User: The target is a bacterial SRPBCC family protein.

Target sequence: MSGGREMAHGEVSEVIPASAAEVFELLHDYGRRLSWDTLLSAAYLDDGFTEAGKGVTSVCVGRRSLGSLALRTVYVSFDPPKVAAVKLIDSPPFFGEWAASIRHTDLSPGESRVTYTFQFTVRPGWLRWALEPIMAVVFHWETRKRLRALRNHFAARRAGAPPP

Starting minibinder: QNVQDIDFENLSPEDFQAFLRWVKEQAASGELSPDEVQHQIFRAMFKDDPEMSAVLEAYFARAFAAQ

Computed backbone of the complex, before any changes:
């Protein structure tokens, strides 16, 4: 019964100096996830998975200043290089539902747009009025930061900077 | 009990329950507007994150200016 109308949500886009395929590949490579993802202190696939794909589960742990919350998600869509979508499958503090989709569009050779859409609820339901507006601002800002870091990663690569 | 006393980085079960009680008390009393309640919560949650604090203070400054 939770519909998109009941959920807090946001959407952020960024232009990346790389093709959709290149951006998609980096985004879902958990061995390289921390090289660009400023939100996380850890990221890994669950036991038995070696690469991302539909039905694969993973854990992302937020950085310490965000309480080190661990969110376990499953890929509900995985259509490279165009789209991937995930949803939360555990119950960390304050979270009811959480889902995200990541879409890519090639704009020109070596340039693409990534669009990150998220939606969520706070648990328990009576707490939603107090936290969802704050959390929506936080997720929007953090998502913009993450996509800018992704853009900067590819911009540095194009300029010939050696990887750290 | 003040929401500012809650350690959201190391949230114990007791602190979580104290937070819930505080929010219920604010909803029942009506002394603070919803925006004021949210503002106090964010300050407690992000007091050690200066970048996020700046973002949220700007957000609340605009919200209060529109009242």
């Amino acid at each position: 019964m939770s519909g998109g109308r009941e959920m807090a949500h946001g959407e952020v886009s960024e232009v990346i100096p790389a093709s959709a395929a290149e951006v998609f590949e980096l985004l879902h490579d958990y061995g390289r996830r921390l090289s660009w993802d400023t939100l996380l202190s850890a990221a890994y696939l669950d036991d038995g998975f070696t690469e991302a794909g539909k039905g694969v589960t993973s854990v992302c742990v937020g950085r310490r200043s965000l309480g080190s919350l661990a969110l376990r998600t499953v890929y509900v869509s995985f259509d490279p290089p165009k789209v991937a979508a995930v949803k939360l499958i555990d119950s960390p503090p304050f979270f009811g539902e959480w889902a995200a989709s990541i879409r890519h569009t090639d704009l020109s050779p070596g340039e693409s747009r990534v669009t990150y859409t998220f939606q969520f609820t706070v648990r328990p339901g009576w707490l939603r009025w107090a936290l969802e507006p704050i959390m929506a601002v936080v997720f929007h800002w953090e998502t913009r930061k993450r996509l800018r870091a992704l853009r900067n990663h590819f911009a540095a690569r194009r300029a010939g900077a050696p990887p750290p | 009990q003040n929401v500012q006393d809650i350690d959201f980085e190391n949230l114990s079960p007791e602190d979580f329950q104290a937070f819930l009680r505080w929010v219920k008390e604010q909803a029942a009393s009506g002394e603070l507007s919803p925006d004021e309640v949210q503002h106090q919560i964010f300050r407690a949650m992000f007091k050690d994150d200066p970048e996020m604090s700046a973002v949220l203070e700007a957000y609340f400054a605009r919200a209060f200016a529109a009242q």

Reply: All structures and binding effects here are predicted, not measured, and may be mistaken.

User: Round 1 is F19L, in the binder's first helix. What happens?

Reply: Computed binding goes down. Phe19 lies against the target's Phe94, Leu127 and Leu131, whereas leucine reaches only Phe94. The larger ring probably serves to span this hydrophobic patch.

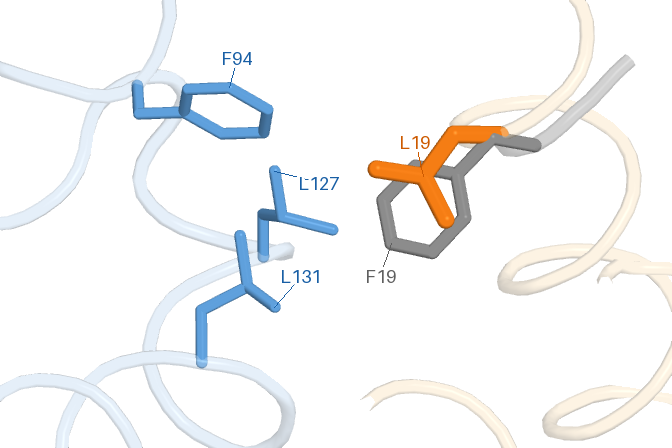
F19L near target Phe94, Leu127 and Leu131, with the old side chain gray, the new one orange and target residues blue. These views use one predicted model apiece and draw its polar contacts as dashes; the discussion ignores those that don't recur across predictions.

User: What about F16Y, in the same helix?

Reply: Predicted binding is stronger, and F16Y joins the baseline. Either ring rests on the target's Phe94, so the contacts do not explain why the added hydroxyl helps.

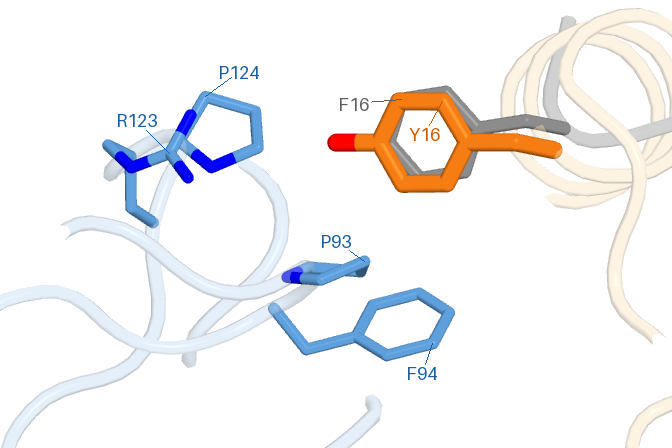
F16Y with target Pro93, Phe94, Arg123 and Pro124.

User: And F46W, in helix 2?

Reply: Computed binding is about level, so Phe46 stays. Tryptophan keeps the target's Val138 but loses Leu66, which binder Met45 picks up, along with a backbone hydrogen bond to target Ser65. Binder Asp49 loses its salt bridge to target Arg63. The gains and losses may cancel.

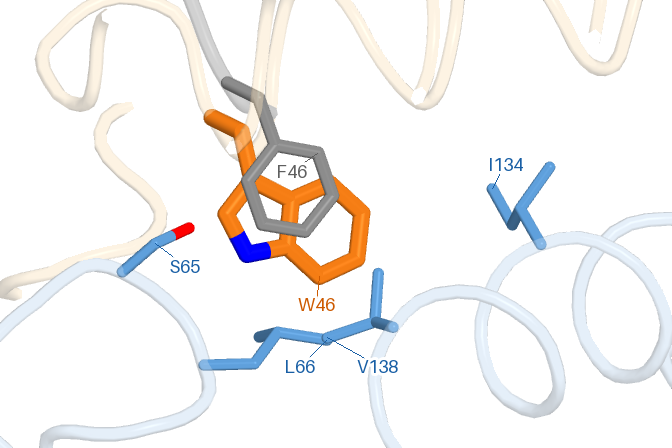
F46W with target Ser65, Leu66, Ile134 and Val138.

User: How does L56R, in helix 3, fare?

Reply: Predicted binding hardly moves, and the baseline keeps leucine. Leu56 touches the target's Val137, while arginine finds no lasting partner. Binder Phe42 gains target Val138, perhaps compensating, and the Asp49 salt bridge again disappears.

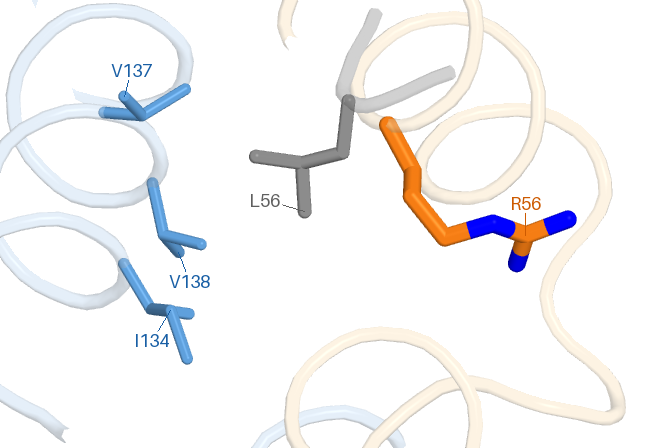
L56R with target Ile134, Val137 and Val138.

User: What does Q38L do in helix 2?

Reply: Computed binding goes down sharply. Gln38 hydrogen-bonds to the backbone of the target's Trp129 and sits against Ala130, Pro133 and Ile134. Leucine, lacking the amide, retains only Ala130. Binder Val23 and Val37 also let go of Trp129. Although new contacts form elsewhere, this suggests glutamine anchors the region.

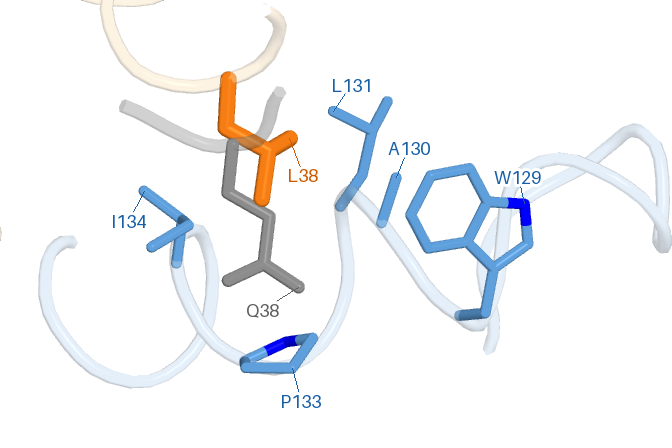
Q38L with target Trp129, Ala130, Pro133 and Ile134.

User: Round 6 is F46V. What is the result?

Reply: Predicted binding is weaker. Phe46 covers the target's Leu66 and Val138, and valine holds neither. Since tryptophan is tolerated, this position seems to need a large side chain to reach the target.

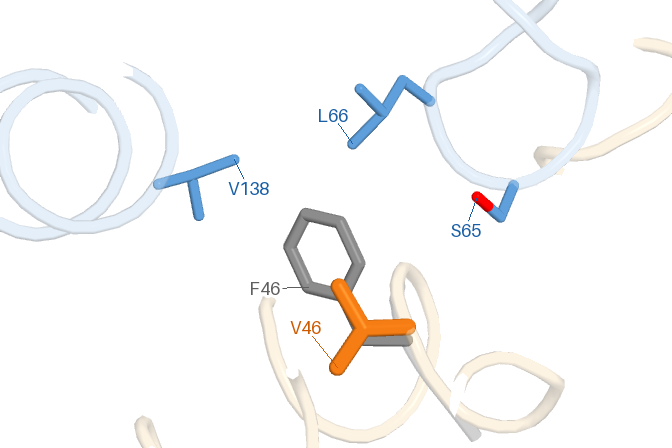
F46V with target Ser65, Leu66 and Val138.

User: What about K24R, in helix 1?

Reply: Computed binding is essentially unchanged, so Lys24 remains. Both long, positively charged side chains lie against the target's Trp126.

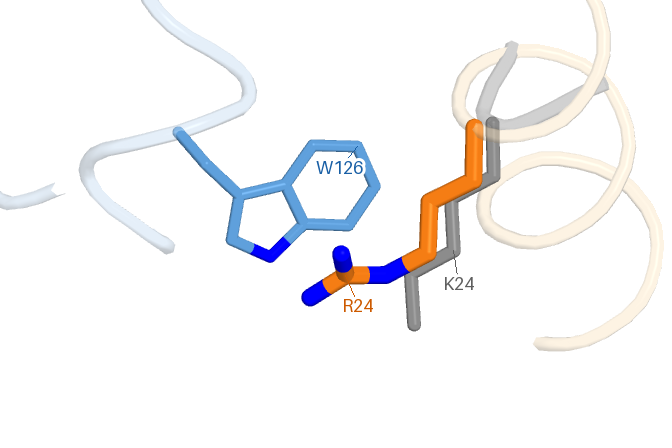
K24R beside target Trp126.

User: And K24V?

Reply: This mutation weakens predicted binding. Valine still touches the target's Trp126, and binder Met45 gains target Phe94, so lost contacts are not the explanation. Valine branches close to the backbone, which may suit the helix poorly, and it has no positive charge to attract the aromatic ring.

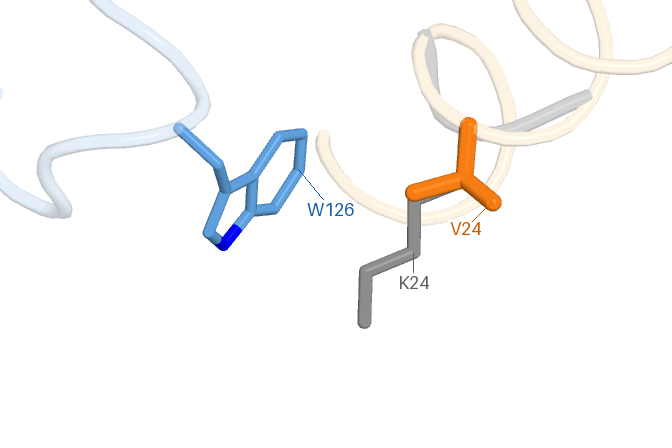
K24V beside target Trp126.

User: What happens with Y59L, in helix 3?

Reply: Computed binding goes down. Tyrosine and leucine both meet the target's Val137. The broad ring may cover it better, but the contacts leave the cause open.

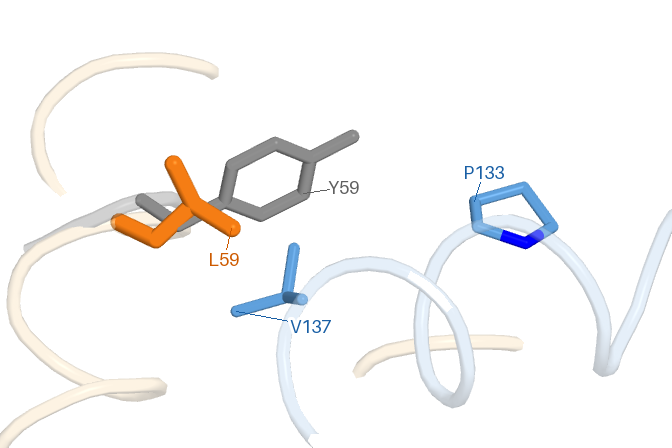
Y59L with target Pro133 and Val137.

User: How about M52Y, also in helix 3?

Reply: Predicted binding is weaker. Met52 fits against the target's Val138, Trp141 and Glu142. Tyrosine keeps Val138 and Trp141 and hydrogen-bonds to Glu142, but its rigid bulk may fit less comfortably than flexible methionine.

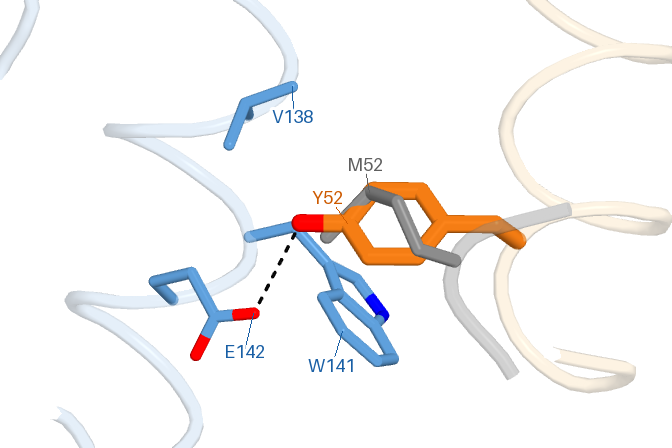
M52Y with target Val138, Trp141 and Glu142.

User: Round 11 is F42L, in helix 2. How does it compare?

Reply: Computed binding stays about the same, and the mutation is not kept. Phe42 rests on the target's Ile134, which leucine only grazes. Neighbouring contacts shift, with binder Met45 gaining target Phe94 and binder Gln38 losing target Pro133. The ring appears dispensable.

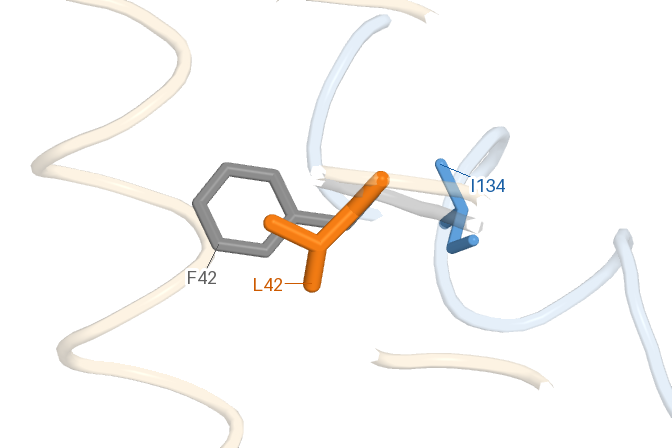
F42L beside target Ile134.

User: What about D49A, in the loop between helices 2 and 3?

Reply: Predicted binding is much weaker. Asp49 forms a salt bridge with the target's Arg63, while uncharged alanine merely brushes Ser65. That loss may contribute, but the bridge also vanishes with F46W and L56R at no clear cost. Aspartate might additionally shape the binder's loop.

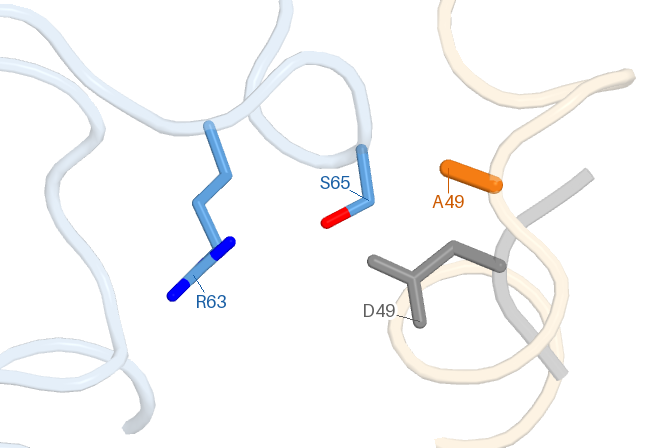
D49A with target Arg63 and Ser65.

User: What does K24I do?

Reply: Computed binding goes down, although isoleucine, like lysine, contacts the target's Trp126. It shares valine's branching and lack of charge, so either feature could be responsible.

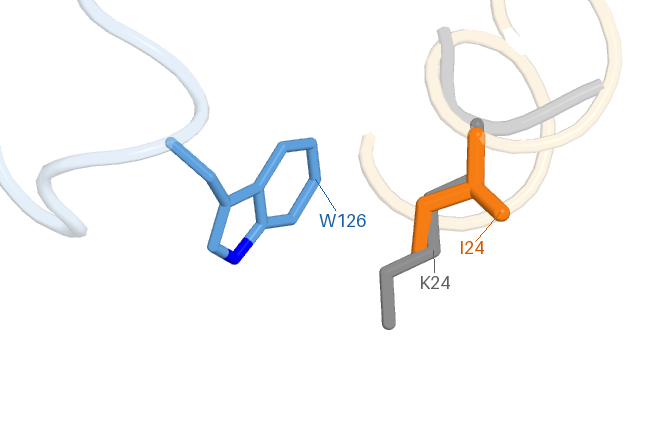
K24I beside target Trp126.

User: And F42A?

Reply: Computed binding goes up, making F16Y/F42A the baseline. Alanine maintains the contact with the target's Ile134 using just a methyl group. It may let helix 2 settle more easily than phenylalanine or leucine does, though the contacts show no clear cause.

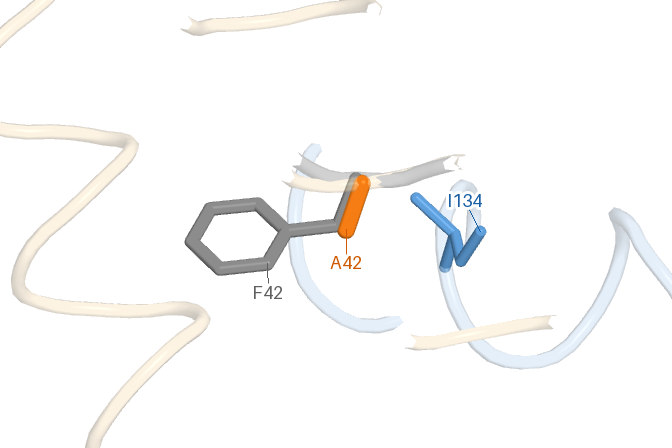
F42A beside target Ile134.

User: How does D35L, in helix 2, fare?

Reply: There is little change in predicted binding, and Asp35 stays. Neither residue steadily touches the target, so the added hydrophobic surface has no evident partner. Binder Gln38 slips off target Ile134.

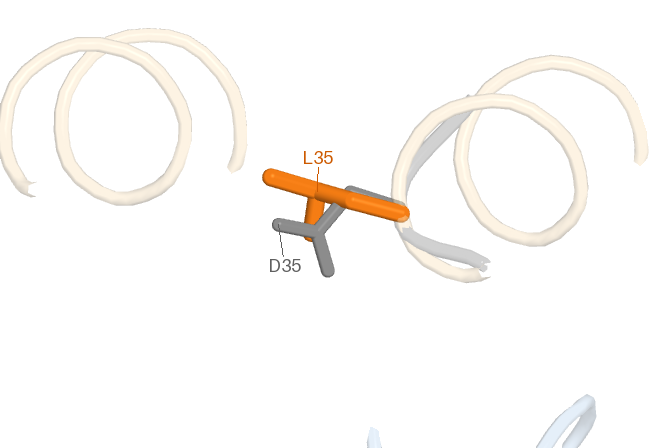
D35L, with no target residue near enough to draw.

User: Round 16 is M52V. What happens?

Reply: Computed binding holds about steady, leaving Met52 in place. Valine keeps the target's Val138 but gives up Trp141 and Glu142. Binder Phe46 and Leu56 gain hydrophobic contacts, while binder Glu51 loses a hydrogen bond to target Trp141. Set beside M52Y, this suggests the position tolerates shrinking better than added bulk.

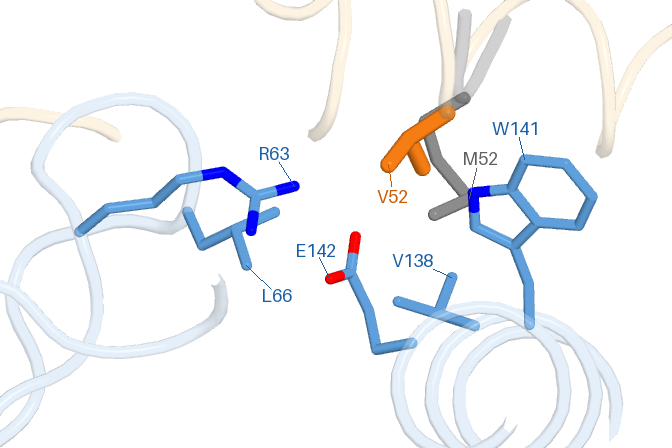
M52V with target Val138, Trp141 and Glu142.

User: What about Q38W?

Reply: Predicted binding is weaker. Tryptophan hydrogen-bonds to the target's backbone at Trp129 and Ala130 and still meets Pro133, but loses Ile134. Binder Ala42 also leaves Ile134, and binder Pro34 leaves Trp129, so the large ring may push its neighbours away.

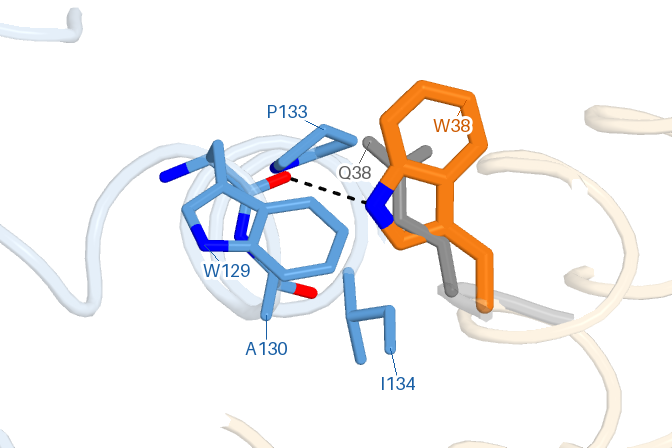
Q38W with target Trp129, Ala130, Pro133 and Ile134.

User: And Q38V?

Reply: Computed binding goes down a long way. This variant cannot be placed reliably on the target, so its contacts are unknown. Valine lacks the reach and the amide that glutamine uses at the target's Trp129, which is a plausible cause.

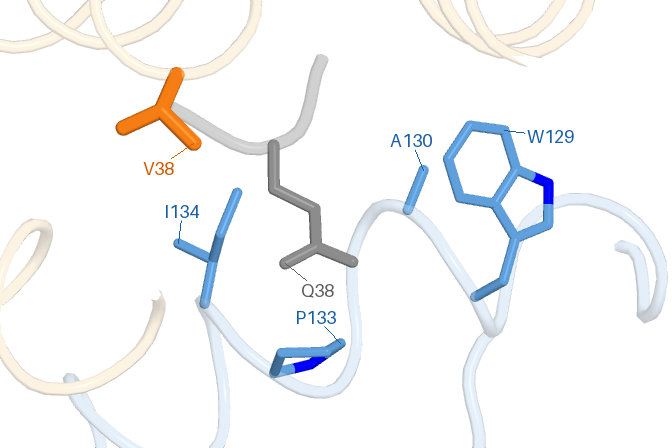
Q38V laid onto the baseline's pose, with target Trp129, Ala130, Pro133 and Ile134.

User: What does Q26K do in helix 1?

Reply: Predicted binding is much the same, so Gln26 remains. Neither side chain has a stable partner on the target. Binder Ala27 gains target Trp129, while binder Gln38 loses target Pro133 and Ile134.

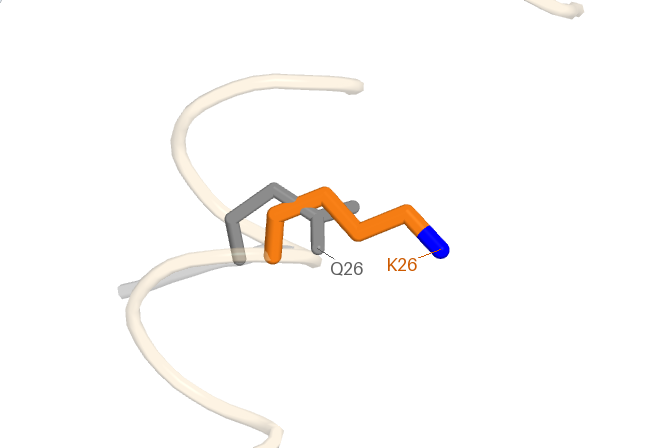
Q26K, with no target residue near enough to draw.

User: Which design comes out best overall?

Reply: F16Y/F42A, whose predicted binding is much stronger than the starting design's, with a confidently modelled interface.

Its sequence: QNVQDIDFENLSPEDYQAFLRWVKEQAASGELSPDEVQHQIARAMFKDDPEMSAVLEAYFARAFAAQ

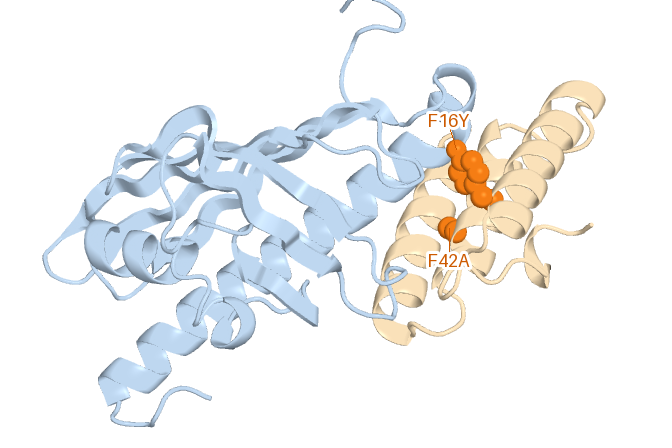
The final complex, with the target pale blue, the binder pale orange and the F16Y/F42A side chains as orange spheres.

User: What does this target want from a binder?

Reply: The predictions favor a broad hydrophobic face with well-placed polar residues. On the binder, they favor aromatic rings at Tyr16 and Phe19 around target Phe94, at Phe46 against target Leu66 and Val138, and at Tyr59 over target Val137. The key polar residues appear to be binder Gln38, bonded to the backbone of target Trp129, and binder Asp49, beside target Arg63 and Ser65.

Binder position 24 does best with lysine or arginine against target Trp126, position 42 with a small alanine, and position 52 with methionine or valine. The predictions argue against leucine at 19 or 59, valine at 46, valine or isoleucine at 24 and tyrosine at 52, and most strongly against trading Gln38 or Asp49 for an aliphatic side chain.